Interviewer: How does a binder grip a surface where tryptophan and phenylalanine lie among acidic side chains, an arginine and a histidine? It has to cover the greasy rings while giving their polar neighbors partners. Here the target is a SnoaL-like domain protein from Bacteroidota, and the binder is a nanobody.

The target sequence is: MLKIQKNNTPKKESITINNQNTMDLTKISNPTVKNAIEALQANDKNAWYAFFTDDVTFTDDGRTMNFKSFFDNAFNHKEKFLTIDQVDNDGKNITGNFYAGQWGTFKVFFNFHQQADGKFNRLDIGQAR

The starting nanobody is: QVQLQESGGGSVQAGGSLTLSCAASGYTDSLNYYGWFRQAPGKENEGVAAIDTKDGSTTYADSVKGRFTISRDNAKDTVYLRMNSLKPEDTAIYYCASRKEPGYYIEQYKYWGQGTQVTVSS

Designer: All structures and binding outcomes here are computational estimates, with nothing measured. Numbering runs sequentially along each chain, without an antibody scheme. Each mutant is made from, and compared with, the baseline, meaning the best design so far.

Interviewer: The first mutant is T59I/Y105N/I106W. In the binder's CDR2 loop, T59 rests against target W103. In CDR3, Y105 lies against target F70, N73, A74 and H77 and hydrogen-bonds to E79, while I106 touches target Q102. What happens?

Designer: It ranks far lower, so the starting design remains the baseline. No reliable bound arrangement emerges, and this mutant alone cannot tell us which replacement is responsible.

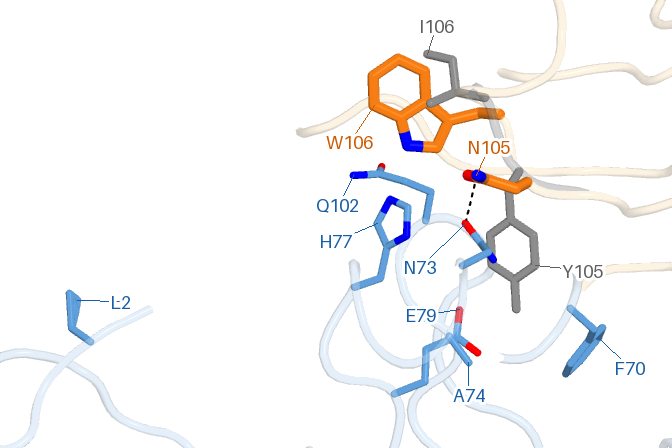
Y105N and I106W near target F70, H77, E79 and Q102, with old side chains gray, new ones orange and target residues blue. These views use one predicted model apiece and draw its polar contacts as dashes; some don't hold up in repeat predictions, and the text doesn't count them.

Interviewer: What about D55S, in CDR2, where the aspartate only grazes target R63?

Designer: The ranking is essentially unchanged, and D55 stays. Serine finds no lasting contact, and binder E107 stops resting against target H77. The aspartate seems to contribute little in this setting.

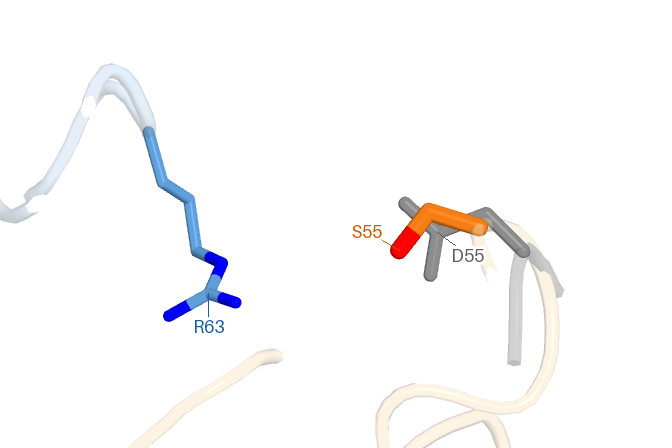
D55S beside target R63.

Interviewer: Binder Y104, in CDR3, touches target M65, F70 and W103 and hydrogen-bonds to D60. How does Y104D fare?

Designer: It is strongly disfavored by the calculation, with no dependable placement on the target. Aspartate probably gives up the ring's coverage while bringing negative charge near target D60.

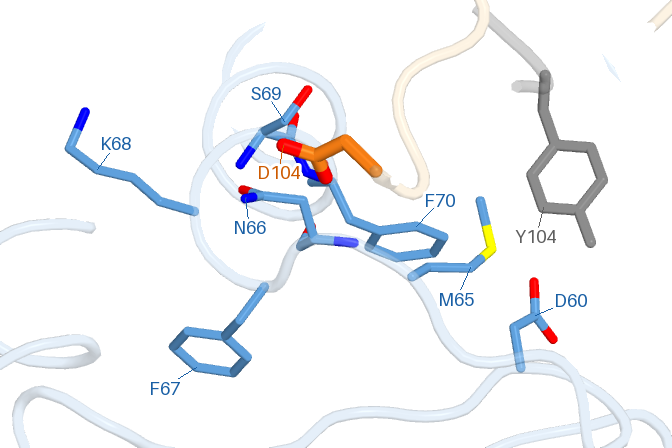
Y104D laid onto the earlier design's pose, near target D60, M65 and F70.

Interviewer: I106L/E107V/Q108Y changes a CDR3 stretch whose residues hydrogen-bond to target Q102, H77 and S69, respectively. What is the result?

Designer: The predicted effect is large and negative. The complex is too uncertain to read contacts from. Lost polar bonds could matter, but the replacements cannot be judged separately.

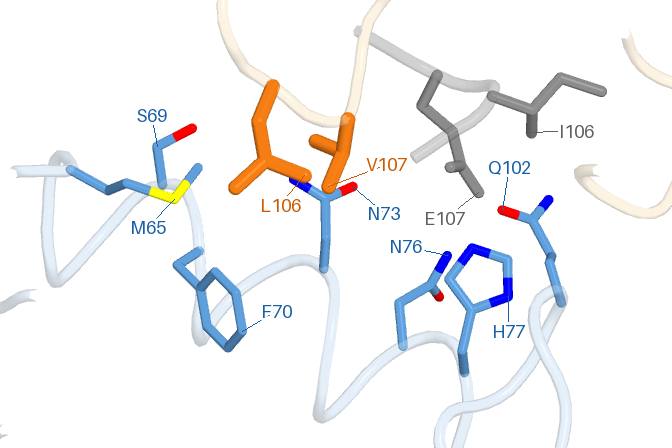
E107V and I106L laid onto the earlier design's pose, near target N73, H77 and Q102.

Interviewer: And Y105N alone, replacing the tyrosine that spans target F70, N73, A74, H77 and E79?

Designer: It underperforms badly in silico and yields no convincing complex. Asparagine can hydrogen-bond, but is probably too small to cover that helix and reach target E79. This replacement could by itself account for the first mutant's result.

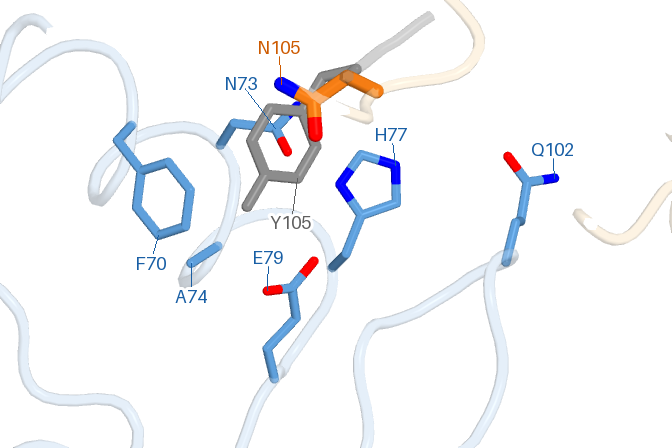
Y105N among target F70, N73, A74, H77 and E79.

Interviewer: In CDR2, D52 forms a salt bridge with target R63. What does D52N do?

Designer: It ranks lower. Asparagine holds no persistent contact, and packing also lapses between binder Y105 and target F70, and between binder E107 and target H77. Since the amide is about the size of the acid, the missing charge is the likely cause.

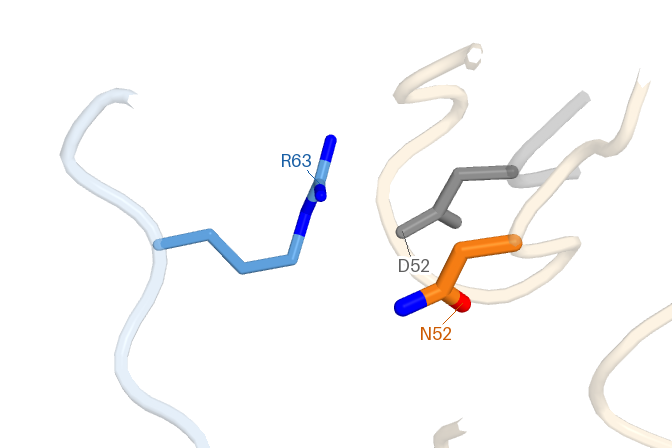
D52N beside target R63.

Interviewer: Y105K puts lysine where tyrosine lines the target helix and bonds to E79. How does that compare?

Designer: It is expected to be a much weaker binder, and its position on the target is unresolved. A positive charge near target E79 apparently cannot substitute for the broad ring.

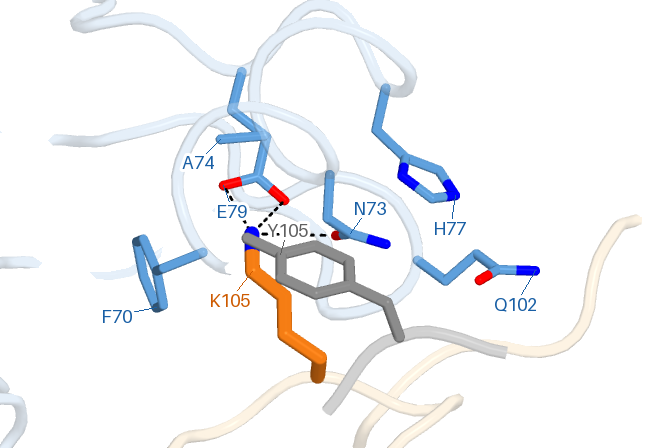
Y105K near target F70, N73, H77 and E79.

Interviewer: Y104R puts arginine in place of the tyrosine that contacts target D60, M65, F70 and W103. What follows?

Designer: This mutant ranks higher and becomes the baseline. Arginine still touches target F70 and W103, keeps the backbone hydrogen bond to W103, and adds a salt bridge with E79 and a hydrogen bond to the A100 backbone. Contacts with target D60 and M65 go, as does binder E107's packing against target H77. The long side chain probably preserves enough nonpolar contact while delivering a complementary charge, which aspartate cannot do.

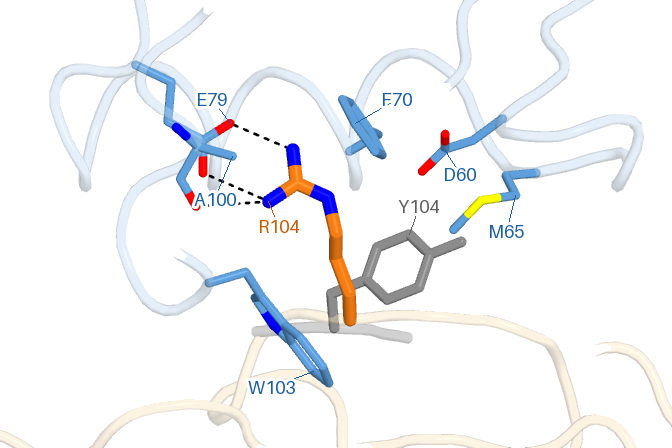
Y104R among target D60, F70, E79, A100 and W103.

Interviewer: With R104 in place, consider T59A/I106Y/E107I. The old residues meet target W103, Q102 and H77, respectively.

Designer: The calculation heavily disfavors it and settles on no trustworthy arrangement. Isoleucine cannot make glutamate's side-chain hydrogen bond to target H77, but any of the replacements might contribute.

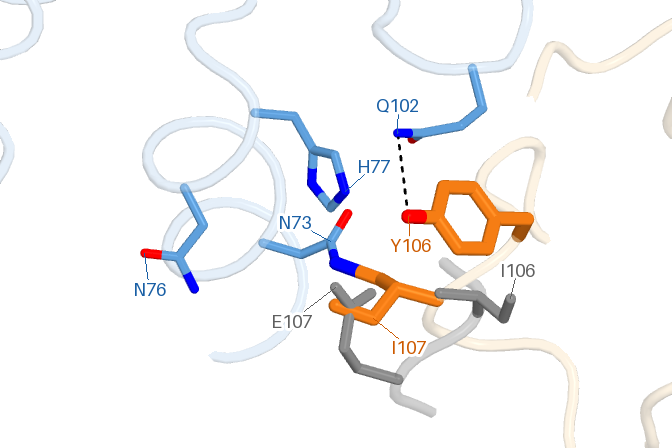
I106Y and E107I near target N73, N76, H77 and Q102.

Interviewer: What about T59I by itself, at the threonine lying against target W103?

Designer: The predicted effect is positive, and I59 joins R104 in the baseline. Isoleucine touches the same tryptophan, so the contacts alone do not explain the gain. Plausibly, a wholly nonpolar side chain suits the indole ring better than one bearing a hydroxyl. T59I is also in the first mutant, a reminder that a losing combination can contain a useful replacement.

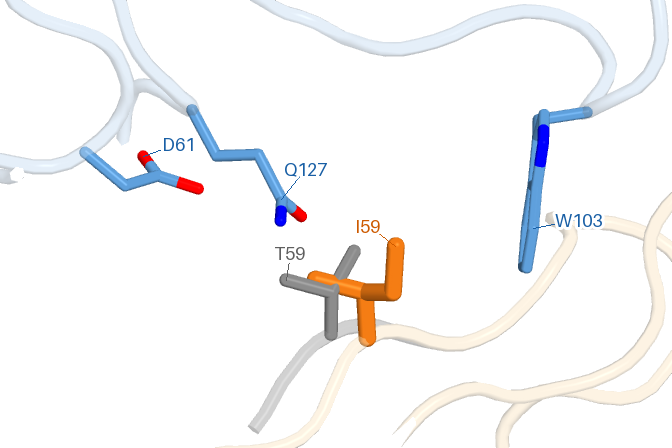
T59I near target D61, W103 and Q127.

Interviewer: Y105L offers leucine in place of the tyrosine along the target helix and E79. Where does it rank?

Designer: Far below the baseline, without a credible docked structure. Hydrophobicity alone seems insufficient, since leucine lacks both the flat ring and the hydroxyl.

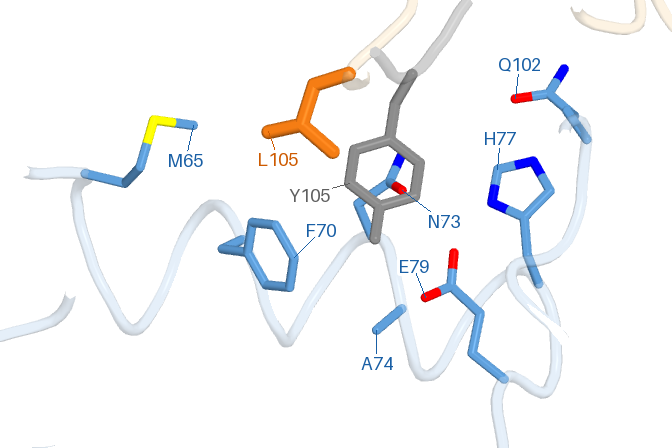
Y105L near target F70, N73, A74, H77 and E79.

Interviewer: In this baseline, binder E107 both hydrogen-bonds to target H77 and leans against it. What does E107D do?

Designer: It underperforms by a wide margin in silico. Aspartate hardly reaches H77, and other contacts shift. Binder A50 gains contact with target W103, and binder I59 with target F106. However, binder A61 loses its packing and D62 its backbone bond with target W103, while binder R104 loses its bond to target A100. The charge is unchanged, so reach probably matters.

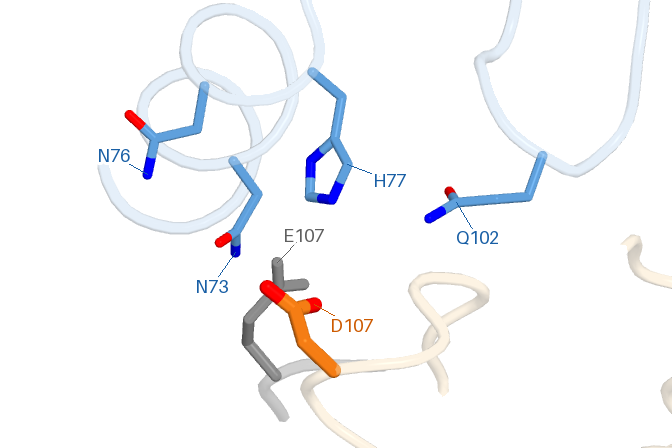
E107D near target N73, N76, H77 and Q102.

Interviewer: Take S57Y/P102A/I106E. In CDR2, S57 hydrogen-bonds to target R63. In CDR3, P102 touches that same arginine, and I106 meets target Q102 through packing and a backbone hydrogen bond. What is predicted?

Designer: It outperforms the baseline in silico, and all three replacements carry forward. Y57 lies against target D61 and R63 and hydrogen-bonds to D61. A102 only brushes target R63 and M65. E106 touches and hydrogen-bonds to target Q102, and binder N45 gains a backbone hydrogen bond to that glutamine. Both the ring and the new polar contacts could help, but none can be credited individually.

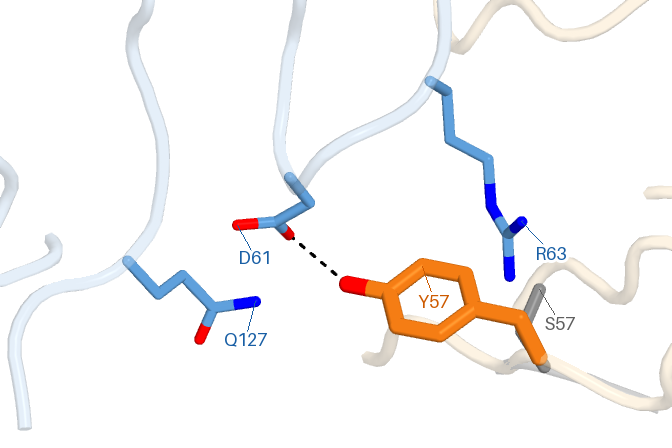
S57Y near target D61, R63 and Q127.

Interviewer: Binder Y105 still covers the target helix and bonds to E79. How does Y105K fare on this new baseline?

Designer: It again ranks far lower. This time lysine has a modelled salt bridge with target E79 and touches F70 and N73, but leaves A74 and H77. Binder R104 loses its links to target E79 and A100, and binder D62 loses its backbone bond to target W103. Besides covering less surface, lysine may compete with arginine for the same acid.

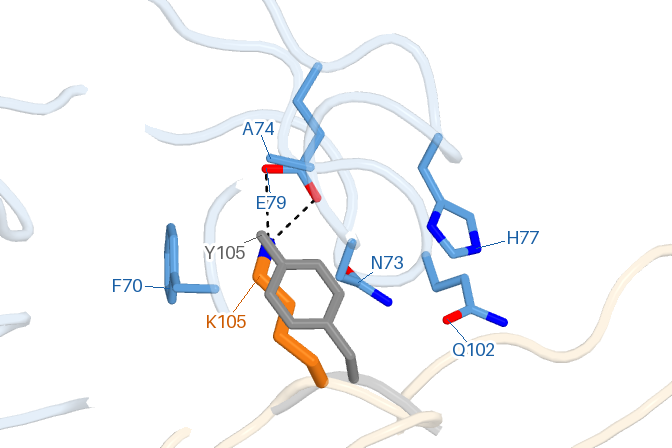
Y105K among target F70, N73, A74, H77 and E79.

Interviewer: What about Y57H, at the tyrosine that contacts target R63 and bonds to D61?

Designer: The predicted effect is neutral, and Y57 stays. Histidine lies against both target residues without the hydrogen bond, suggesting that this bond is dispensable when a ring remains.

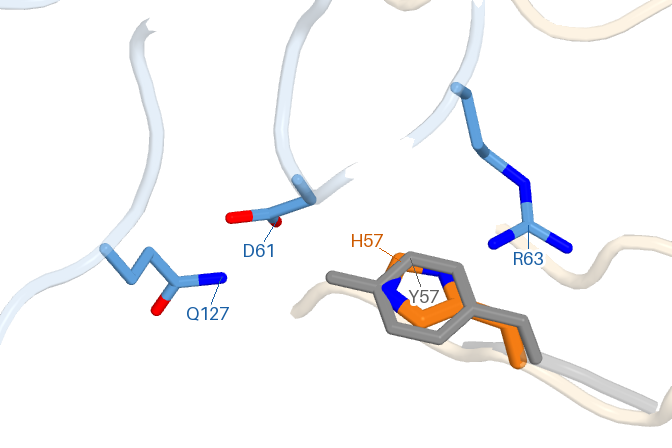
Y57H near target D61, R63 and Q127.

Interviewer: D52Y places a ring where aspartate pairs with target R63. What comes of it?

Designer: The mutant is expected to be a weaker binder. Tyrosine rests against the arginine, but the salt bridge is gone. As with asparagine, the result points to a preference for negative charge here.

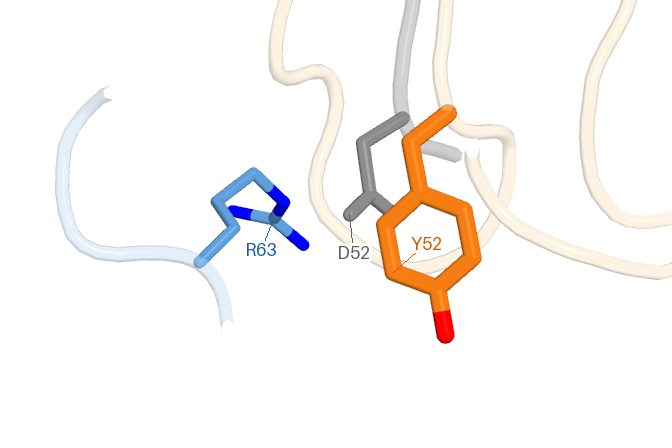
D52Y beside target R63.

Interviewer: And E107L, replacing the glutamate that touches and hydrogen-bonds to target H77?

Designer: The predicted effect is strongly negative, and leucine makes no sustained target contact. Together with the aspartate result, this suggests that the position needs both length and a polar tip.

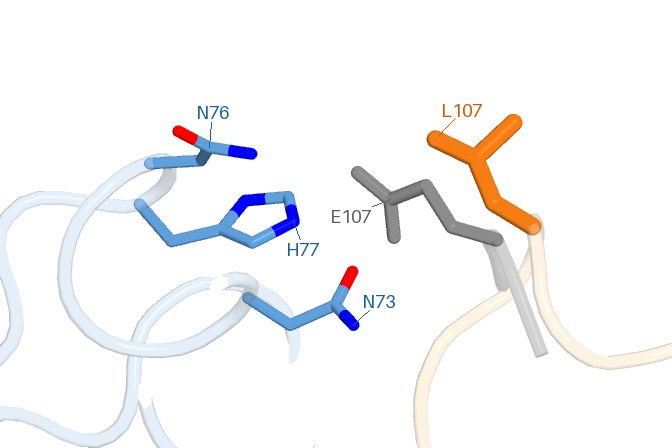
E107L near target N73, N76 and H77.

Interviewer: Which design comes out best overall?

Designer: The one carrying S57Y/T59I/P102A/Y104R/I106E. It ranks far higher than the start, and its interface is predicted with confidence.

Its sequence is: QVQLQESGGGSVQAGGSLTLSCAASGYTDSLNYYGWFRQAPGKENEGVAAIDTKDGYTIYADSVKGRFTISRDNAKDTVYLRMNSLKPEDTAIYYCASRKEAGRYEEQYKYWGQGTQVTVSS

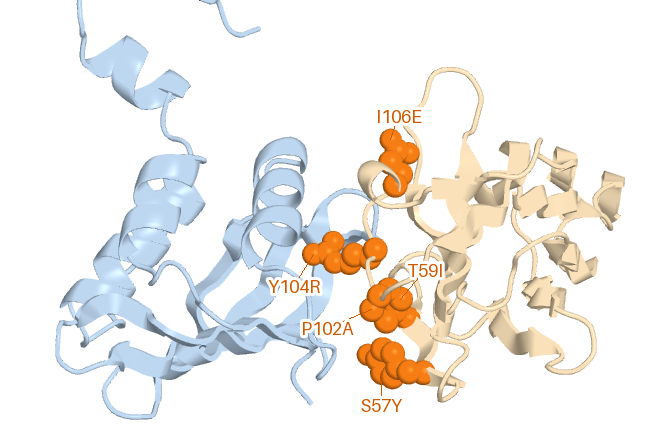
The whole final complex, with the target pale blue, the binder pale orange and side chains that differ from the start as orange spheres.

Interviewer: So what does this target want from a binder?

Designer: In CDR3, the predictions favor arginine at 104 to lie against target W103 and pair with E79, tyrosine at 105 to cover the target helix, and glutamate at 107 to reach target H77. In CDR2, they favor aspartate at 52 opposite target R63 and nonpolar isoleucine at 59 against target W103.

Tyrosine and histidine serve about equally at binder position 57, while A102 and E106 are supported only as part of a combination. Binder D55 also pairs with target R63 in the final model, although replacing it in the starting design makes little difference. The framework takes part too, with F37, A61 and D62 meeting target W103, N45 and G47 bonding to target Q102, and K65 to target Q127, but no mutant tests those positions.

The predictions argue against putting an acid at binder position 104, removing the charge at 52, shortening 107 or making it nonpolar, and trading the tyrosine at 105 for a small polar, aliphatic or positively charged side chain.